# Mutations in an antibody Fv against an HPt domain-containing protein

The target was an HPt domain-containing protein: METPNLNYINDLSGDNEEFKAKIINILKRELPVEVEVYQKEMQKADYNQAAQAVHKLKHKVSILGLEKSYYIASDYEDNLNDNSVALKSDFESILKAMEEFVIQL

The starting Fv, with VH and VL each numbered sequentially, was: VH: EVQLVQSGAEVKKPGSSVKVSCKASGYSFSNSEYSWVRQAPGQGLEWMGEIYVSSDFTYYAQKFQGRVTITADESTSTAYMELSSLRSEDTAVYYCARQPTSQKENHVYWGQGTLVTVSS VL: NFMLTQPHSVSESPGKTVTISCTRSSGKISRGHVQWYQQRPGSAPTTVIYRGKNRPSGVPDRFSGSIDSSSNSASLTISGLKTEDEADYYCQSESFKVARFVFGGGTKLTVL

Structure prediction before any mutation:
């Protein structure tokens, strides 16, 4: 199973520890809020708005080095725009892993 | 529907800078990616970089690292691309492009292009 | 990352059908959404196919897109060719990390 990591963040930041810390800070602040927005839109069955929330979360999937999961998120976004919830459990497992990882940073 | 209107053509001297604007109208500027793509005369499309409007993250093609700066202003719904240390090889049409996030905006929209001519 | 390879040119007569290929060098063609752009001389590109097979509003149904996993390629098919279809056509896909817009080299379509 693919796991969140700092590989892409390290590639982006190089030896710039200040930029790396900024990225991590943004993840810690924004990820929980964005997950909550996604969950609320899904609870309302507003799949178009949920897709927009997934689109925003997809950027954090990428930043956390999750290549396979990025494409799952992209497919899930498409499914939601077509009023389908296919890949919901896969995506939500990805979100759980991301939140657990970011908490420990 | 999304429309992207770019600033007008520019003639620049080598060594100077150019800043091209791309004003979006339509449903949403936020939560969108804006790419800058150029096309030299008789050549194909060349990606320069992109910005995620709701974050500070900007990605640049390696070729342009250090010379290009891409920014966005949410209050005016405008993306910008600034290219510095201009040379004759930078003569091209510069396009902005937006990838939509809604069902109505499911495809890429292109600006009309901005011709930048670099000559002595 | 990956490259998208298109034929440099294709030609066909009015009323006939042409297919333009777009082959991905590494990774699966299905991993990124594939767009097709039409660019007439002197004009900005416009989208004729997005997400492999979908047409924007106003694009005639004689434009179609397909994905072939076995050849790792996308195709743009234009049936009932008209002289107005004479243009450059670019495929484009996305990368996970960098160069979100990966373009093919472009194909000049001549209708003769």
């Amino acid at each position: 199973m693919e796991t969140p990591n700092l590989n892409y963040i390290n590639d982006l930041s190089g030896d710039n520890e200040e930029f790396k810390a900024k990225i991590i800070n943004i993840l810690k602040r924004e990820l929980p809020v964005e997950v909550e927005v996604y969950q609320k839109e899904m609870q309302k069955a507003d799949y178009n708005q949920a897709a927009q929330a997934v689109h925003k979360l997809k950027h954090k999937v990428s930043i956390l080095g999750l290549e396979k999961s990025y494409y799952i998120a992209s497919d899930y976004e498409d499914n939601l725009n077509d009023n389908s919830v296919a890949l919901k459990s896969d995506f939500e497992s990805i979100l759980k892993a991301m939140e657990e990882f970011v908490i420990q940073l | 529907e999304v429309q992207l209107v770019q600033s007008g053509a520019e003639v620049k001297k080598p060594g100077s800078s150019v800043k091209v604007s791309c004003k979006a109208s339509g449903y949403s500027f936020s939560n969108s990616e804006y790419s800058w793509v150029r096309q030299a005369p008789g050549q194909g499309l060349e990606w320069m970089g992109e910005i995620y409007v709701s974050s500070d993250f900007t990605y640049y093609a390696q070729k342009f690292q250090g010379r290009v700066t891409i920014t966005a202003d949410e209050s005016t719904s405008t993306a910008y691309m600034e290219l510095s240390s201009l040379r004759s090889e930078d003569t091209a049409v510069y396009y902005c492009a937006r990838q939509p996030t809604s069902q109505k905006e499911n495809h890429v929209y292109w600006g009309q292009g901005t011709l930048v001519t670099v000559s002595s | 990352n990956f490259m998208l390879t298109q034929p440099h040119s294709v030609s066909e007569s009015p009323g006939k059908t042409v297919t333009i290929s777009c082959t991905r060098s590494s990774g699966k063609i299905s991993r990124g959404h594939v767009q097709w752009y039409q660019q007439r001389p002197g004009s900005a590109p416009t989208t004729v196919i997005y997400r492999g097979k979908n047409r924007p509003s106003g694009v005639p149904d004689r434009f179609s897109g397909s994905i072939d996993s076995s050849s790792n390629s996308a195709s743009l098919t234009i049936s009932g060719l008209k002289t107005e279809d004479e243009a450059d056509y670019y495929c484009q896909s996305e990368s996970f990390k960098v160069a979100r817009f990966v373009f093919g080299g472009g194909t000049k379509l001549t209708v003769l």

All structures and changes in binding were predicted by computation, and none was confirmed by measurement.

1. The first trial was VL F96Y. In CDR-L3, Phe96 lay against target Ser62, Gly65, Leu66, Glu67, Tyr70 and Tyr71, its backbone hydrogen-bonded to Ser62. The mutation left the predicted hold about as it was, so the starting design remained the template, the base for further mutations. Tyrosine kept the backbone bond and the contacts with Ser62, Glu67 and Tyr70, which apparently sufficed, although VL Glu94 lost its hydrogen bond to target Tyr70.

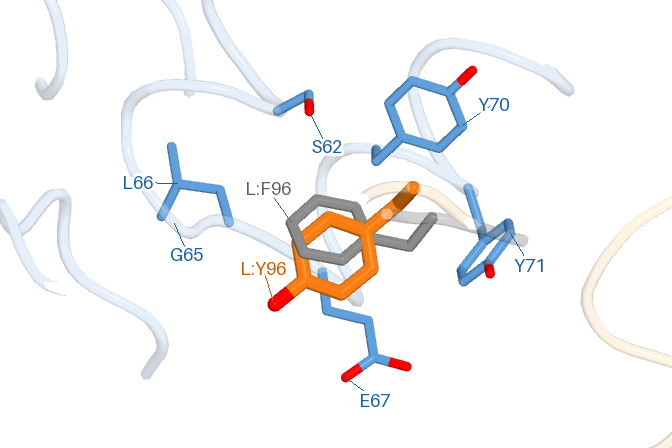
VL F96Y beside target Ser62, Glu67 and Tyr70, with the old side chain gray, the new one orange and target residues blue. The close-ups each come from a single predicted structure, whose polar contacts are dashed; the text goes by what most predictions agree on, which may be fewer bonds.

2. VH Q103D changed a CDR-H3 glutamine that only grazed target Asn48 and Asn81. The Fv was predicted to be an essentially unchanged binder, and the template stayed. Aspartate just brushed Asn81, so the position was probably too peripheral for the charge to matter.

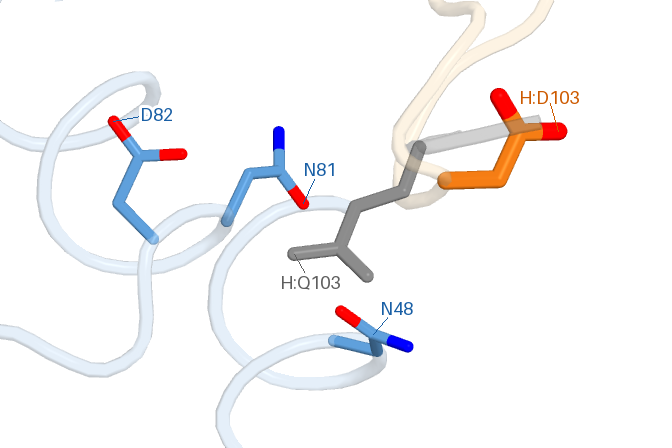
VH Q103D with target Asn48, Asn81 and Asp82.

3. VL H33K replaced a CDR-L1 histidine that hydrogen-bonded to target Asp78. Following this mutation, the target was expected to be bound better, and the variant became the template. Lysine formed a salt bridge with Asp78. A full positive charge probably suited the carboxylate better than a largely neutral imidazole, outweighing the lost contacts of VH Phe57 with target Ile63 and VH Tyr59 with target Tyr8.

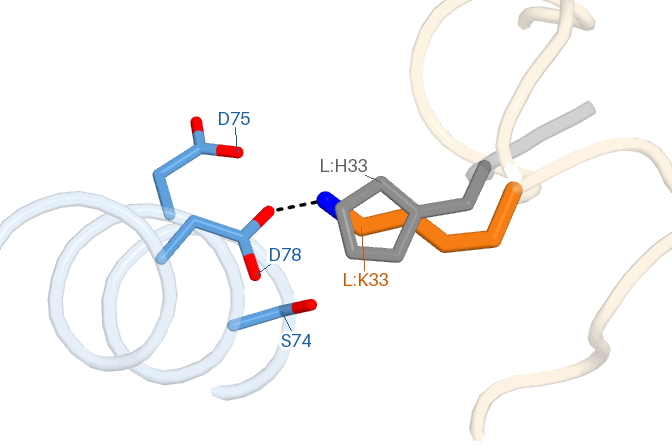
VL H33K with target Ser74, Asp75 and Asp78.

4. VL F96N removed the ring that covered target Ser62, Gly65, Leu66, Glu67 and Tyr70. This Fv was computed to bind more weakly than the template and was dropped. Asparagine kept the backbone bond to Ser62, added a hydrogen bond to the Glu67 backbone and touched Tyr70 and Tyr71, while VL Lys97 gained a salt bridge to target Glu67. These polar gains apparently could not replace a broad aromatic surface.

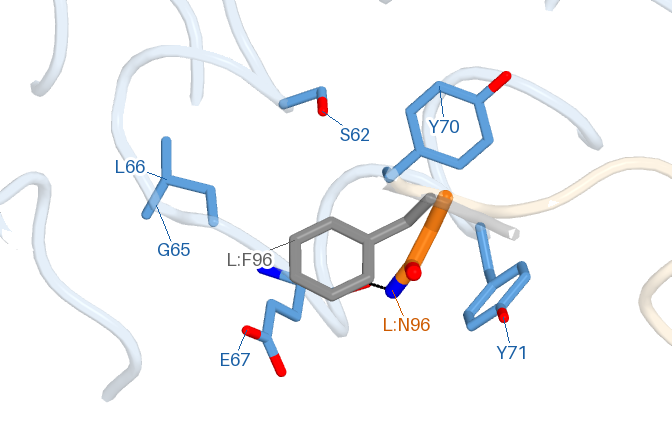
VL F96N with target Ser62, Gly65, Leu66, Glu67, Tyr70 and Tyr71.

5. VH Y59L altered a CDR-H2 tyrosine that rested on target Leu12 and hydrogen-bonded to target His59. The modelled grip stayed much the same, and tyrosine was retained. Leucine lost the hydrogen bond but still met Leu12, suggesting that the nonpolar contact mattered more. A salt bridge gained between VL Lys97 and target Asp11 may also have compensated.

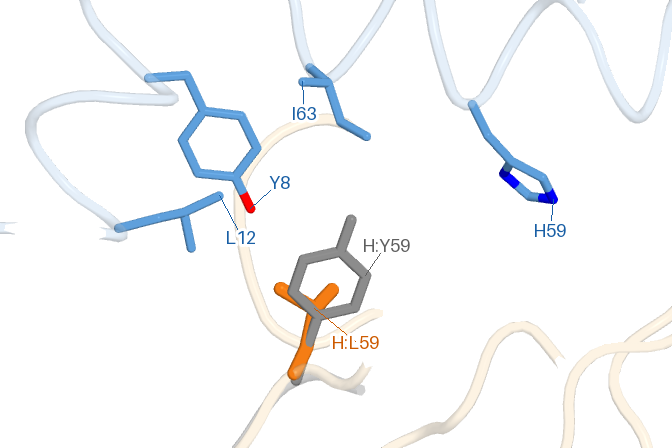
VH Y59L with target Tyr8, Leu12, His59 and Ile63.

6. VH S102H replaced a CDR-H3 serine nestled among target Ala51, Gln52 and Glu77. It hydrogen-bonded to Glu77 and the Ala51 backbone, and through its own backbone to target Asn81. The mutation was predicted to make a poorer binder and was discarded. Histidine lost all these bonds and merely skimmed target Asn48 and Gln52. The ring was probably too large for the niche, and new contacts elsewhere, including VL Arg100 with target Tyr70, did not make up the loss.

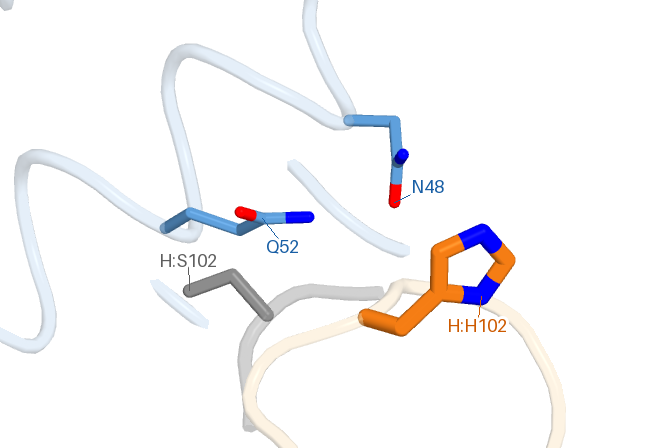
VH S102H with target Asn48 and Gln52, the old binder superposed on the new pose.

7. VH F57N exchanged a CDR-H2 phenylalanine that leaned on target Ile23, Ile26 and His59. Afterwards the target was expected to be bound worse than by the template, which was kept. Asparagine found no stable contact, and VH Ser55 and Ser102 lost their bonds to target Glu30 and Ala51, respectively. A short polar amide was presumably ill suited to covering the isoleucines.

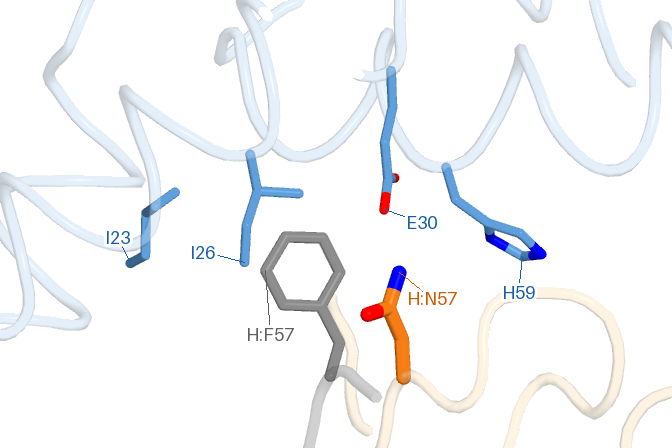
VH F57N with target Ile23, Ile26, Glu30 and His59.

8. VH Y52L changed a CDR-H2 tyrosine that sat against target His59. This Fv was computed to bind more strongly and became the template, now carrying both VL H33K and VH Y52L. Leucine kept the His59 contact, and VH Tyr59 regained its contact with target Tyr8. The more compact side chain may have let the loop settle better, though the contacts explained the gain only partly.

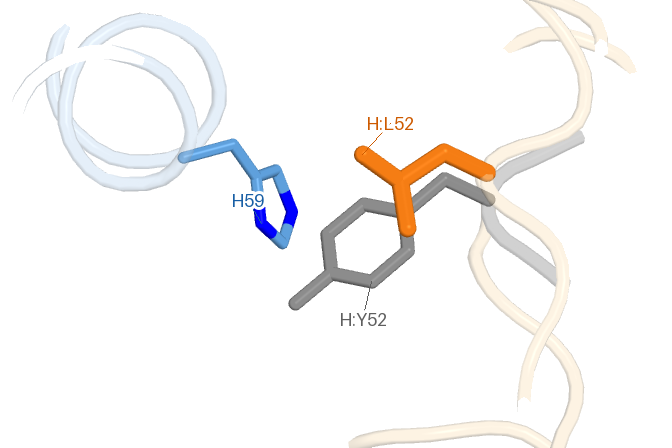
VH Y52L with target His59.

9. VH S102T added a methyl group to the serine that bonded to target Ala51, Glu77 and Asn81. It left the predicted hold looser, and serine stayed. Threonine retained only the contact with target Gln52, and VL Phe96 came away from target Leu66. A hydroxyl alone was evidently not enough: as with histidine, extra bulk probably prevented the close approach that the hydrogen bonds required.

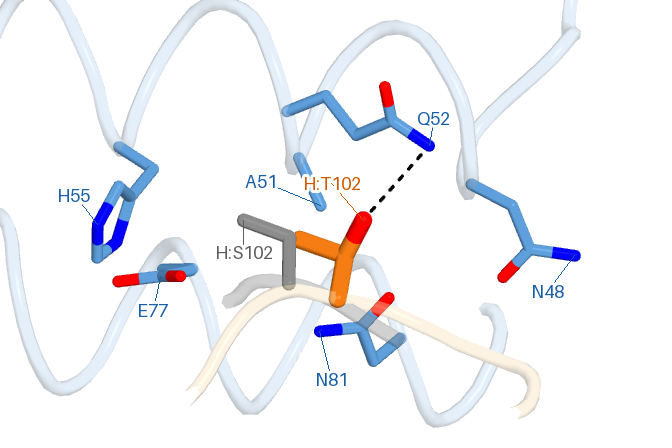
VH S102T with target Ala51, Gln52, Glu77 and Asn81.

10. VH N106P replaced a CDR-H3 asparagine that had no persistent contact with the target. The prediction was a poorer binder, so the template stood. Proline made no lasting contact either, but its neighbours shifted. VH Phe57 and Tyr59 left target Phe19 and Tyr8 for Ile63, and VH Ser102 lost its bond to target Ala51. Proline's constrained backbone may have reshaped the loop and disturbed the fit indirectly.

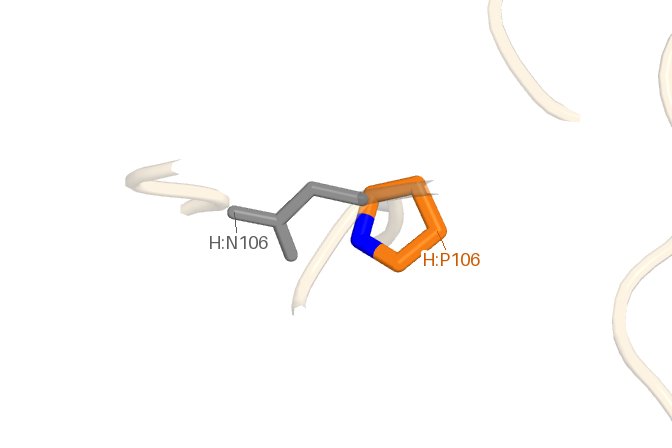
VH N106P, with no target residue near enough to be drawn.

11. VL R31K shortened a CDR-L1 side chain that lay against target Tyr71. With lysine, the target was expected to be bound less well, and arginine was kept. Lysine only grazed target Asp75. VL Phe96 picked up the Tyr71 contact, but VH Ser102 lost its bonds to target Ala51 and Glu77. Since the charge was conserved, arginine's reach and flat guanidinium group were probably what suited the aromatic ring.

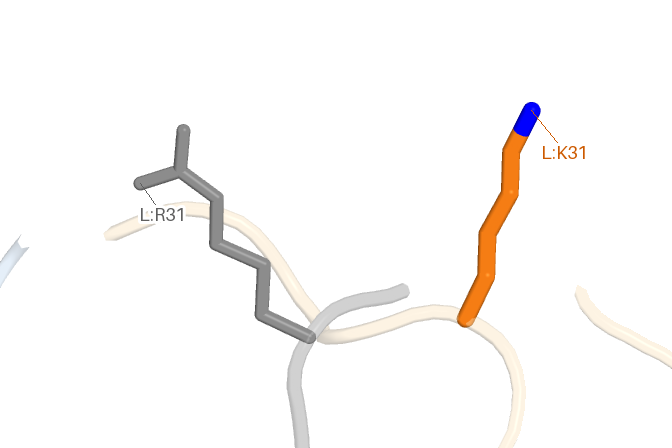
VL R31K, the old binder superposed on the new pose, with no target residue near enough to be drawn.

12. VH S55T modified a CDR-H2 serine that hydrogen-bonded to target Glu30. This variant bound more weakly than the template in the prediction and was set aside. Threonine touched Glu30 without bonding to it, perhaps because the added methyl turned the hydroxyl away from the carboxylate.

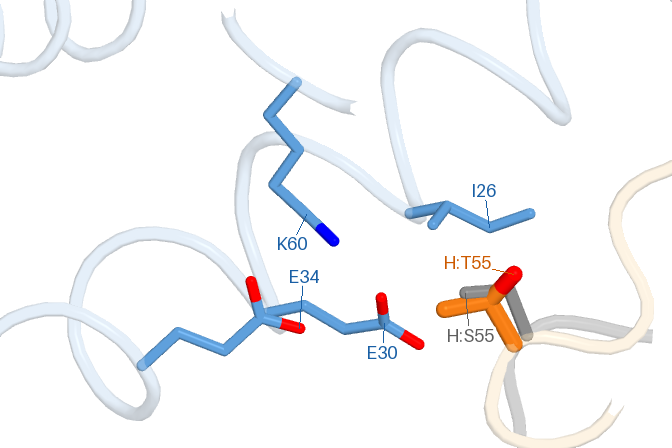
VH S55T with target Ile26, Glu30, Glu34 and Lys60.

13. VL K33Y replaced the lysine that formed a salt bridge with target Asp78. The computed hold loosened, and lysine remained. Tyrosine rested on target Ser74 and hydrogen-bonded to Asp75 and Asp78. Although it reached further across the helix, it was neutral, as the original histidine largely was, which suggested that this acidic patch rewarded charge over hydrogen bonding alone.

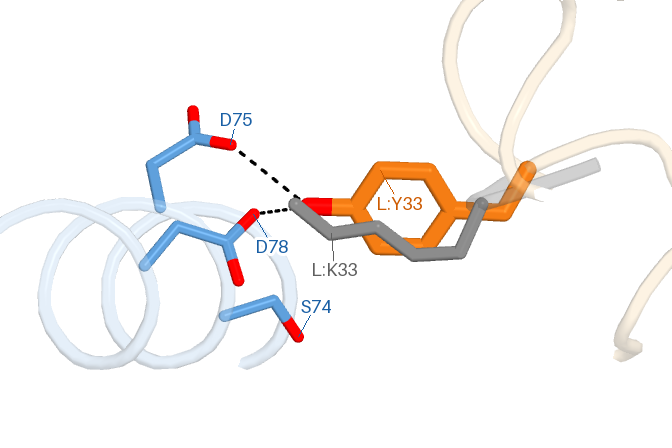
VL K33Y with target Ser74, Asp75 and Asp78.

14. VH L52S cut back the leucine that pressed against target His59. It was predicted to make a far poorer binder and was not kept. Serine scarcely reached His59, VH Ser55 lost its bond to target Glu30, and VH Phe57 traded target Phe19 for Ile63. Leucine and tyrosine had both covered His59, so the site seemed to need nonpolar bulk, which may also have positioned the rest of CDR-H2.

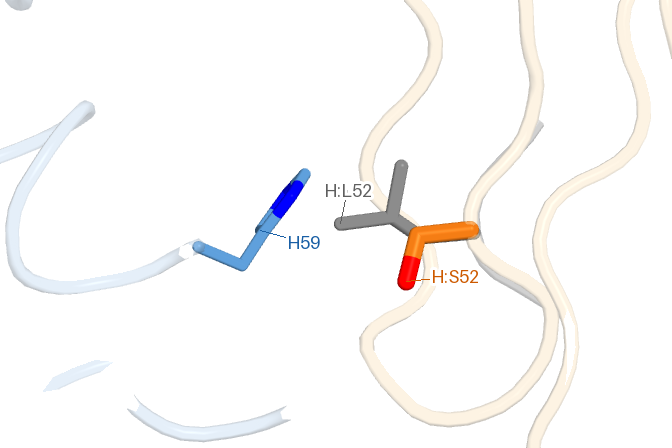
VH L52S with target His59.

15. VH S55I removed the serine hydroxyl that bonded to target Glu30. Following the mutation, the target was expected to be bound worse, and the template was retained. Isoleucine made only glancing contact with target Glu30, Lys60 and Ile63, while VH Asn31 gained a hydrogen bond to target Gln52. As with threonine, losing the Glu30 bond was the likely cost.

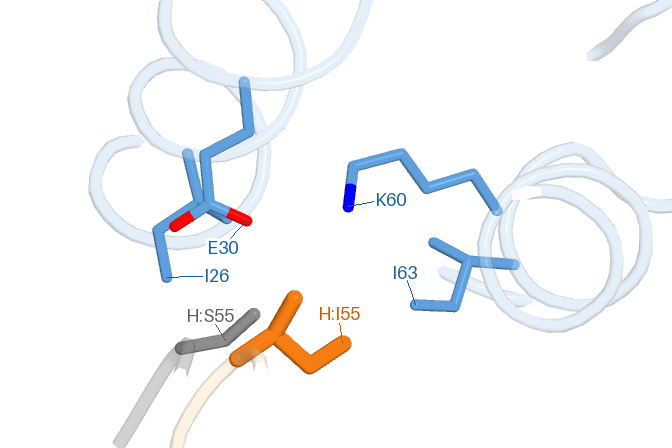
VH S55I with target Ile26, Glu30, Lys60 and Ile63.

The best design overall carried VL H33K and VH Y52L: VH: EVQLVQSGAEVKKPGSSVKVSCKASGYSFSNSEYSWVRQAPGQGLEWMGEILVSSDFTYYAQKFQGRVTITADESTSTAYMELSSLRSEDTAVYYCARQPTSQKENHVYWGQGTLVTVSS VL: NFMLTQPHSVSESPGKTVTISCTRSSGKISRGKVQWYQQRPGSAPTTVIYRGKNRPSGVPDRFSGSIDSSSNSASLTISGLKTEDEADYYCQSESFKVARFVFGGGTKLTVL

It was predicted to bind far better than the starting Fv, with moderate confidence in the modelled interface.

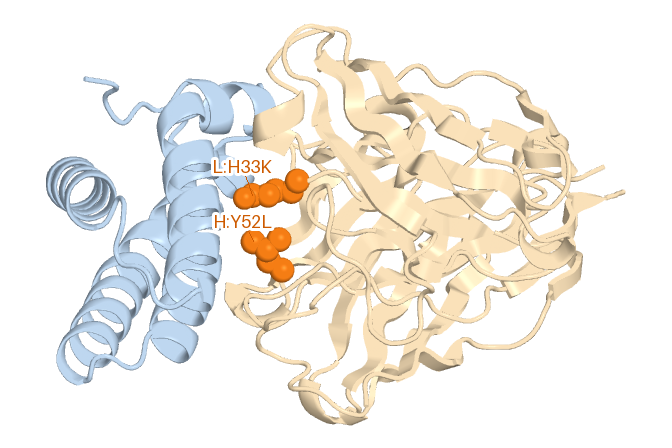
The final complex, with the target pale blue, the binder pale orange and the side chains that differ from the start as orange spheres.

On VL, the predictions favored a positive charge at position 33, where lysine joined VL Arg51 in pairing with target Asp78. They preferred arginine at VL 31 against target Tyr71, and an aromatic ring at VL 96, either phenylalanine or tyrosine, over target Ser62, Glu67 and Tyr70.

On VH, they favored a medium-sized hydrophobic residue at position 52 against target His59, which VH Glu33 also hydrogen-bonded, and phenylalanine at VH 57 over target Phe19, Ile23 and Ile26. Serine did best at VH 55, facing target Glu30, and at VH 102, among target Ala51, Glu77 and Asn81. There was more latitude at VH 59, which accepted leucine against target Leu12, and at the peripheral VH 103.

The predictions argued against enlarging either serine, putting small polar residues at VH 52, VH 57 or VL 96, neutralizing VL 33, shortening VL 31 to lysine, or introducing proline at VH 106.